User: The target is a cupin domain-containing protein from Actinoallomurus: MSDSPENDQFRRFRESAEPTLKEFARSALPSVTKTLSGGTWHPYGFAIWYLHTVPQLGKLRLHVWPDENRKTRPWGPRIHRHGWHLASLVLTGTYRDVLYSDSAEHPGPGDWRPVAPYRVEVLPGNKRRITPEDGTLYIRQEQDREVDASDMHYIPAGKFHETLIPSDEFVATLVLLGHEQGVGSSAVEDQRLGPRVHQRSSLADSEAERILDRLQARLRASRPTR
The starting design is a 93-residue minibinder: DDEDEEELQDEYRKLLGKQLKLWIKYLEKRFKRRKKRRDGDDDDDSDDPPDDSDDPPDDDDDDDGGFFFEDFYNSPEYLELAREFNEVMDRLR

Here is the predicted structure of the unmutated complex.
Amino acid sequence: MSDSPENDQFRRFRESAEPTLKEFARSALPSVTKTLSGGTWHPYGFAIWYLHTVPQLGKLRLHVWPDENRKTRPWGPRIHRHGWHLASLVLTGTYRDVLYSDSAEHPGPGDWRPVAPYRVEVLPGNKRRITPEDGTLYIRQEQDREVDASDMHYIPAGKFHETLIPSDEFVATLVLLGHEQGVGSSAVEDQRLGPRVHQRSSLADSEAERILDRLQARLRASRPTR
Amino acid sequence: DDEDEEELQDEYRKLLGKQLKLWIKYLEKRFKRRKKRRDGDDDDDSDDPPDDSDDPPDDDDDDDGGFFFEDFYNSPEYLELAREFNEVMDRLR
């Protein structure tokens, strides 16, 4: 199929993201894991650190799913989409992600299921407001990938997805978040829920130290692979 | 021309490397300050700590959860590298 401007833009993002993430992992990551502090718990139980902003390309972040003591919230649709492209380099462990097709109209045959749509707004103070939208979307699993350490995973802007990491596994990714592409953040859930607001919490210094020490140990133990 | 694009990609990688070197150097300076504080085990409670939780991140604030390095992003060394990098990115479009 001939490339649309959007397909070209995602391809160009991927072409820049891979060398950017791999160079950061090779040259910067060892120093970073010894020197980072702060961090934020995502409601799905992974820790996030902002690292660096690459001009015109996007933001670099570190995501870590610890193998114990994850701080989660009872709420949060796991299936969501963002208005920016996402590139992930798996640093350790096995990263699993599921992509979904979606449709506003009943699509006919296939394993489509109805879901309730939600708009997600960022508020001051690191809060998120999640608001039900009218109507019904239909989703179907499109892809289910497991991505090993040293390999890349990409999610185009606007694509519904969820990340599935068992609570007893340690996984870390280095990610690049591209610029906003004009599609707002949203999520879907099987049950229709009322609107709510949640606030994300900072990692305590001891939590950050423990997680980053664990990451450093895992990176050292995974000697240069072929 | 495709050969011009390949040269721009090489320049992109070089400038990215320079940014990361500068970033690592800045990050290592911050680590020395925090390590000295922790190793000394001083409860520096009376001193106002640096404002690690600066004002909320920019409008593109999506779960950064981190510390912003405004001193770095405003430094002359970084601004020069960023300008050169932006020129290369503009040509690659």
How does it sit on the target?

Expert: The binder's first helix runs along target T20, F24, A28 and V32, with its own Q19 and W23 meeting target H52. A long acidic loop reaches target R61 and W84. Binder Y73 hydrogen-bonds to target Y50 and H52, and the third helix covers target V54, P55 and Q56. All structures and effects here come from computation rather than experiment.

User: What do the binder substitutions Q19→Y and P56→H do?

Expert: The predicted effect is strongly negative. Binder Q19 hydrogen-bonds to target H52 and rests against target P55, whereas binder P56 has no stable partner. The variant cannot be placed reliably, so poor fit of the bulky tyrosine is only an inference.

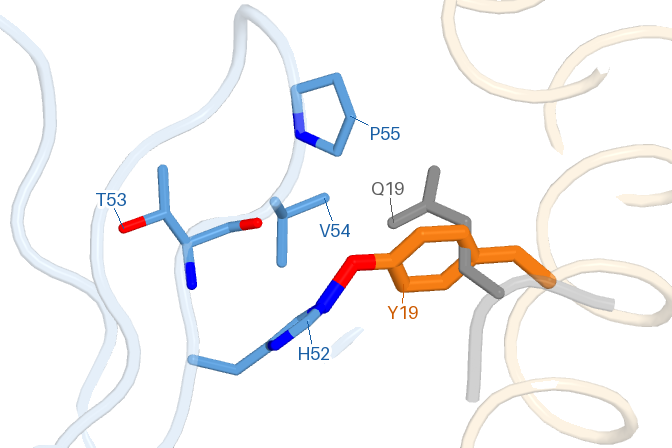
Q19→Y is shown by target H52, T53, V54 and P55, with the old side chain gray, the new orange and target residues blue. Each close-up shows one of several predicted models, with close polar atoms joined by dashes; the description keeps to bonds found in a majority of the models.

User: And W23→N with F69→I?

Expert: This pair has a strongly negative predicted effect. In the first helix, W23 lies against target L51 and H52, while loop residue F69 only grazes L51. No dependable pose emerges, plausibly because small, polar asparagine cannot replace tryptophan's broad ring.

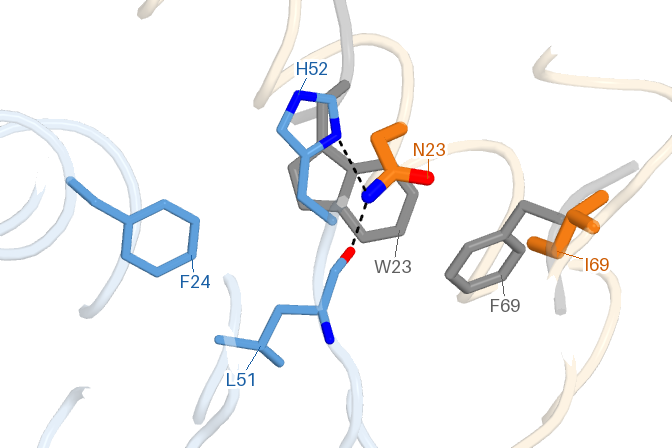
W23→N and F69→I appear with target F24, L51 and H52.

User: What about L27→A with F67→I?

Expert: The predicted effect is negative. Alanine loses the first helix's contact with target V32. The pose shifts, and loop residue I67 meets target L36 and forms a backbone hydrogen bond with target Y50, gains that apparently do not compensate.

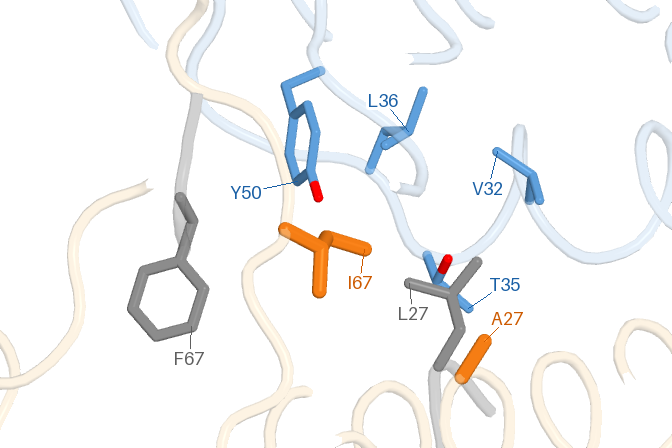
F67→I and L27→A are drawn with target V32, T35, L36 and Y50.

User: How do F69→K and R93→K fare?

Expert: Their predicted effect is negative, so the starting design stands. Neither lysine keeps a lasting contact: position 69 leaves target L51, and the binder's C-terminal residue loses its hydrogen bond to target Q56, which may suit arginine's longer reach.

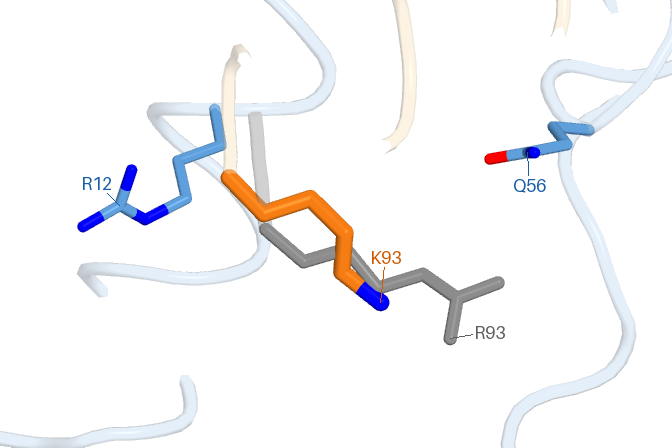
R93→K is shown with target R12 and Q56.

User: What happens with F69→Q and N86→T?

Expert: The predicted effect is positive, making this the best design so far. Binder Q69 still skims target L51, and T86, in the third helix, stays against target Q56 without asparagine's hydrogen bonds. Binder W23 gains contact with target V32, and binder F68 with target Y50. That extra packing may explain the gain, though neither substitution is isolated.

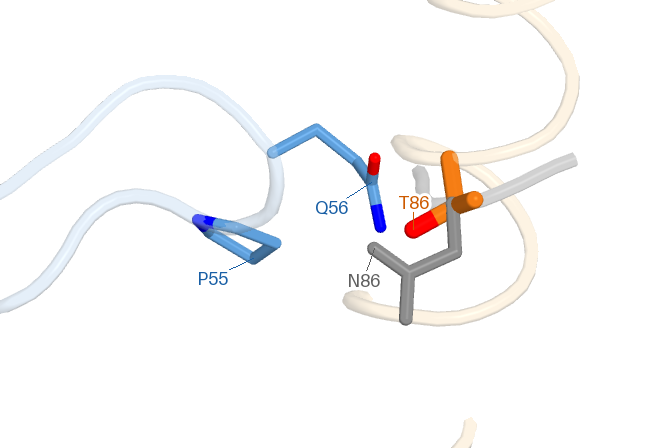
N86→T appears beside target P55 and Q56.

User: Building on that, what about W23→H and F85→Y?

Expert: The effect is predicted to be strongly negative. Binder H23 keeps target H52 but loses tryptophan's contacts with target F24, V32 and L51. In the third helix, Y85 still covers target V54 and P55, so the smaller ring at 23 is the likelier cause.

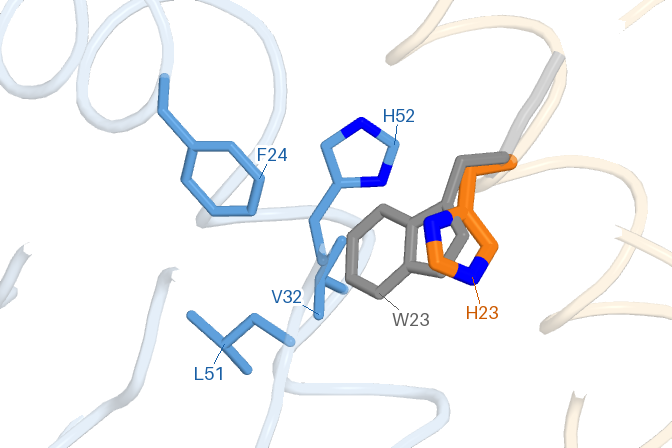
W23→H is drawn among target F24, V32, L51 and H52.

User: And D52→E with Y78→E?

Expert: A large negative effect is predicted. Loop position 52 has no stable partner either way. Third-helix Y78 brushes target H52, T53 and P55, whereas glutamate reaches only P55, and binder F85 loses target V54. Swapping a ring for a charge may unsettle the packing here.

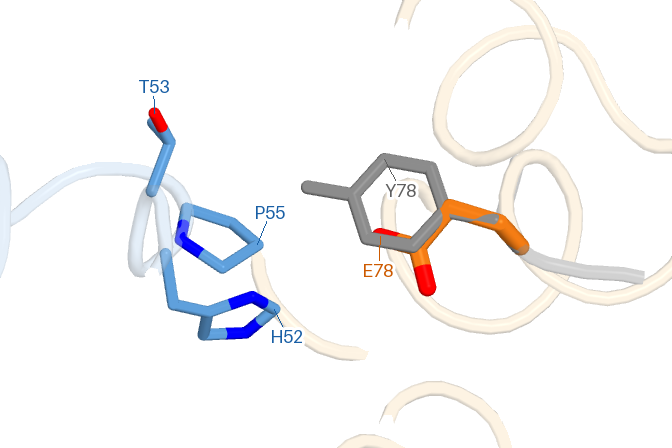
Y78→E is shown near target H52, T53 and P55.

User: What do D59→L and F68→R do?

Expert: Together their predicted effect is negative. In the loop, L59 loses a light touch on target W84, and R68 gives up phenylalanine's contact with target Y50, perhaps a useful aromatic pairing. The pose also moves, and binder R34 loses its salt bridge to target D205.

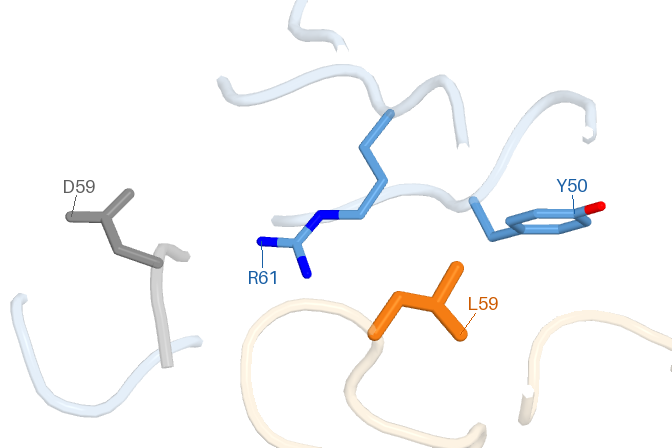
D59→L appears with target Y50 and R61, the old binder overlaid on the new pose.

User: How about D55→S with D59→G?

Expert: The predicted effect is neutral, so neither is kept. In the loop, S55 skims target S37, G38 and G39, and G59 lies lightly against target R61, W84 and L177. Binder M89 gains target L57, possibly offsetting the lost salt bridge between binder R34 and target D205.

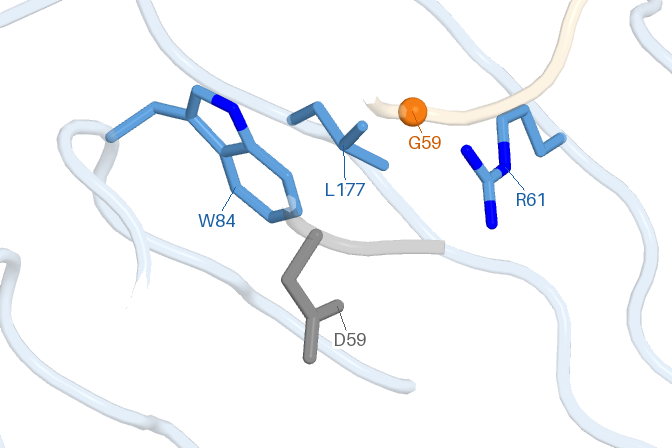
D59→G is shown with target R61, W84 and L177, the old binder superposed on the new pose.

User: And S53→Y with D62→N?

Expert: Essentially no change is predicted, and neither carries forward. Loop residue N62 removes a negative charge near target E180, which should ease repulsion, but neither new side chain finds a lasting partner in the shifted pose.

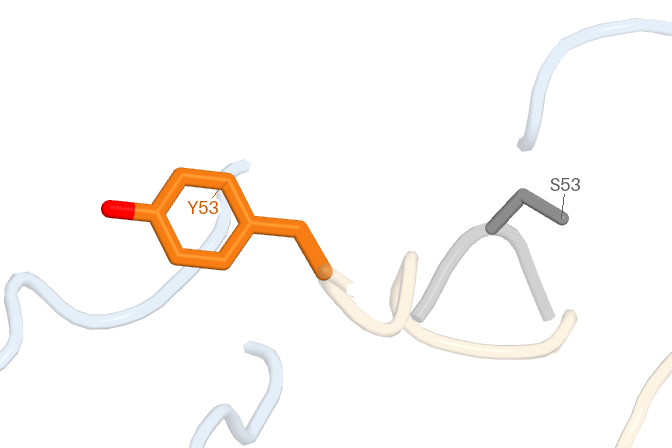
S53→Y is drawn with the old binder laid over the new pose and no target residue nearby.

User: What about D55→S with D60→N?

Expert: The predicted effect is neutral, leaving the best design so far unchanged. Loop position 55 stays unengaged, and position 60 trades glancing contacts, including target W84 and R200, for another with target V122.

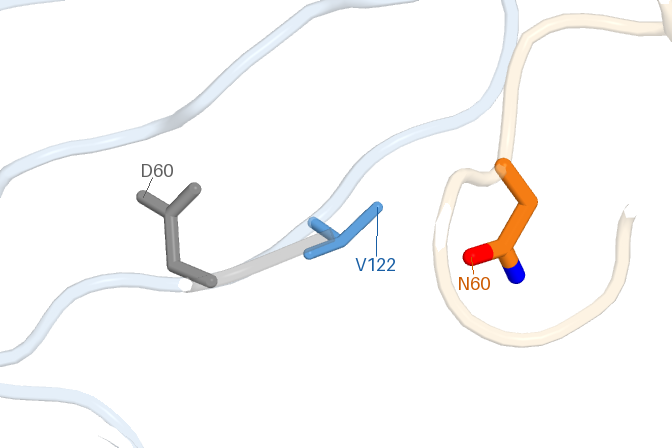
D60→N appears by target V122, the old binder overlaid on the new pose.

User: How do D61→Y and A82→V fare?

Expert: They have a negative predicted effect. Loop residue D61 forms salt bridges with target R61 and R128; tyrosine still contacts both but cannot pair with their charges. Third-helix position 82 meets target P55 either way, so the lost charge seems the likelier cause.

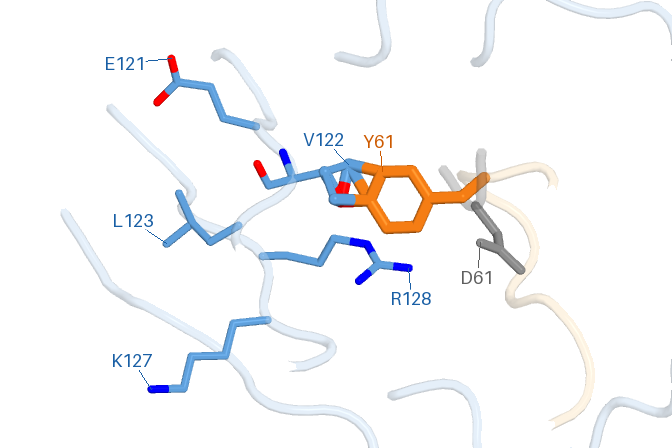
D61→Y is shown with target E121, V122, L123, K127 and R128, the old binder superposed on the new pose.

User: What happens with I24→F and D58→P?

Expert: The predicted effect is strongly negative. First-helix I24 fits against target A28 and S31, while binder D58 has no regular partner. Phenylalanine may crowd the helices, or proline may distort the loop, but there is no trustworthy pose to tell which.

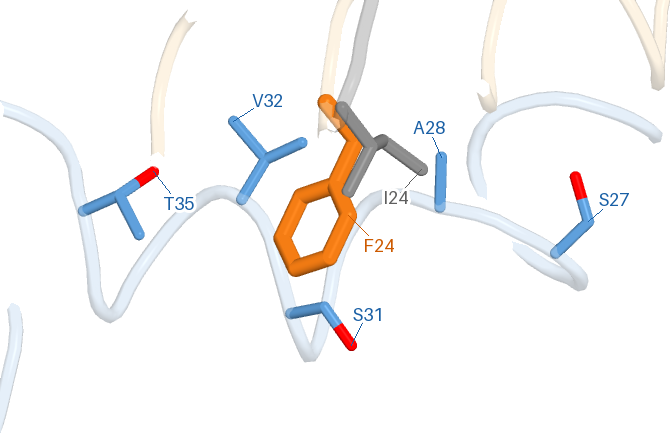
I24→F is drawn with target S27, A28, S31, V32 and T35.

User: And R13→M with F67→L?

Expert: Here the predicted effect is positive, and both join the best design so far. Unlike the unengaged arginine, first-helix M13 settles against target P19 and E23, probably using its flexible nonpolar chain to cover their carbon atoms. Loop position 67 has no lasting contact either way, though it could contribute indirectly.

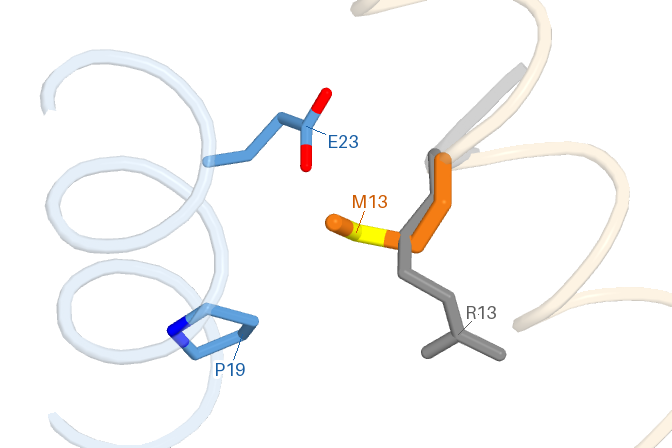
R13→M appears beside target P19 and E23.

User: What do D63→Q and D64→T do?

Expert: Their effect is predicted to be negative. Neither new loop residue holds the target, and D64 only grazes target Y50 and K59 beforehand. The cost may be indirect: the pose shifts, breaking salt bridges from binder R38 to target D205 and binder D60 to target R128.

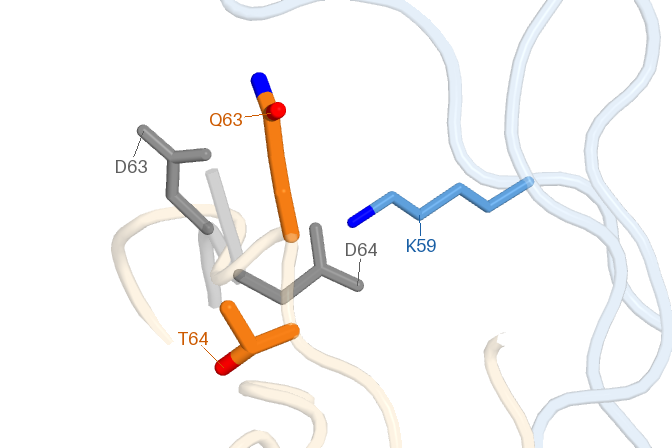
D63→Q and D64→T are shown with target K59, the old binder overlaid on the new pose.

User: How about Q19→A with R38→K?

Expert: A negative effect is predicted. Both substitutions remove polar contacts from the first helix: alanine cannot hydrogen-bond to target H52, and lysine merely brushes target D205, where arginine forms a salt bridge. Binder W23 also loses its hydrogen bond to the backbone of target L51.

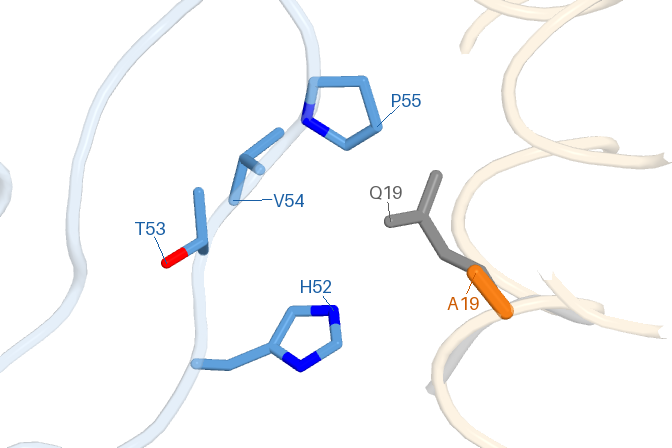
Q19→A is drawn with target H52, T53, V54 and P55.

User: And L27→M with D62→E?

Expert: The predicted effect is positive, so this variant becomes the best design so far. Binder M27 keeps target V32, binder R34 gains a hydrogen bond to the backbone of target T35, and binder Q69 meets target Y50. Yet loop residue E62 trades a salt bridge with target R128 for a place beside like-charged target E180, so the contacts do not fully explain the gain.

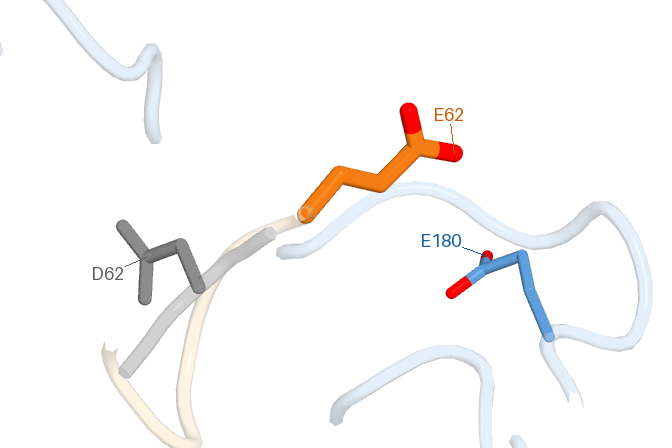
D62→E appears by target E180, the old binder superposed on the new pose.

User: What about L16→F with I24→V?

Expert: The predicted effect is neutral, and neither is kept. Along the first helix, F16 retains target T20 and E23 and adds target V54, while the smaller V24 still reaches target A28. Both seem to preserve the nonpolar fit.

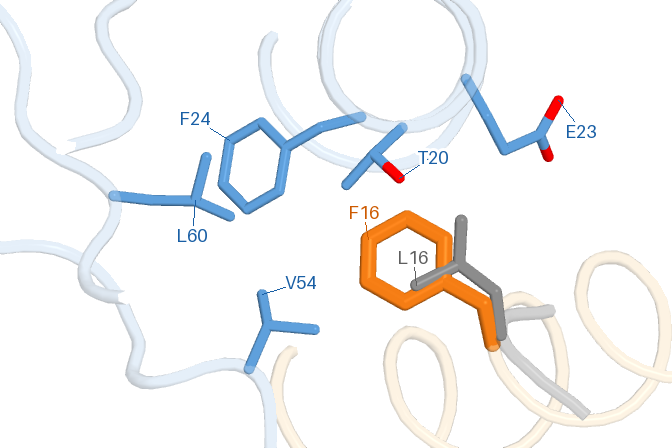
L16→F is shown with target T20, E23, F24, V54 and L60.

User: Which design is best overall?

Expert: It carries R13→M, L27→M, D62→E, F67→L, F69→Q and N86→T, with a strongly positive predicted effect relative to the start: DDEDEEELQDEYMKLLGKQLKLWIKYMEKRFKRRKKRRDGDDDDDSDDPPDDSDDPPDDDDEDDGGLFQEDFYNSPEYLELAREFTEVMDRLR

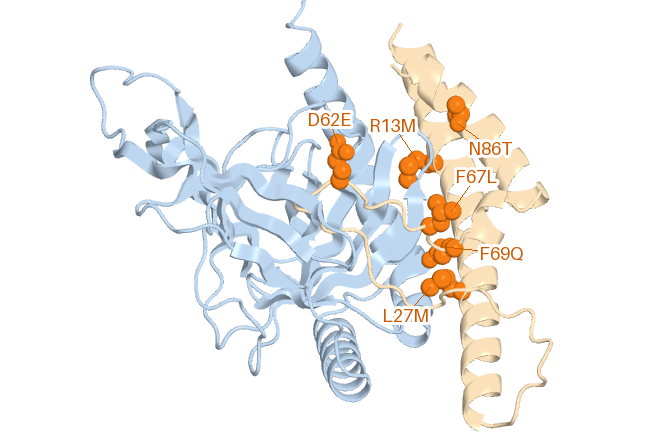
The whole final complex shows the target in pale blue, the binder in pale orange and the substituted side chains as orange spheres.

User: What does this target want from a binder?

Expert: The predictions favor a nonpolar helix face along the target's P19 to T35 stretch, although paired substitutions make each position's role an inference. Binder W23 appears central, its large ring spanning target F24, V32, L51 and H52. Around it they favor methionine at 13, leucine or phenylalanine at 16, a compact branched residue at 24 and a long nonpolar chain at 27.

They also favor polar links from binder Q19 to target H52, binder R38 to target D205 and binder R93 to target Q56, with loop aspartates, notably D61, facing target arginines. The binder's aromatic F68, Y73 and F85 cover the target's Y50 to P55 segment.

They argue against shrinking binder position 23, alanine at 19 or 27, bulky rings at 19 or 24, charges in place of F68 or Y78, and removing the charge at 61.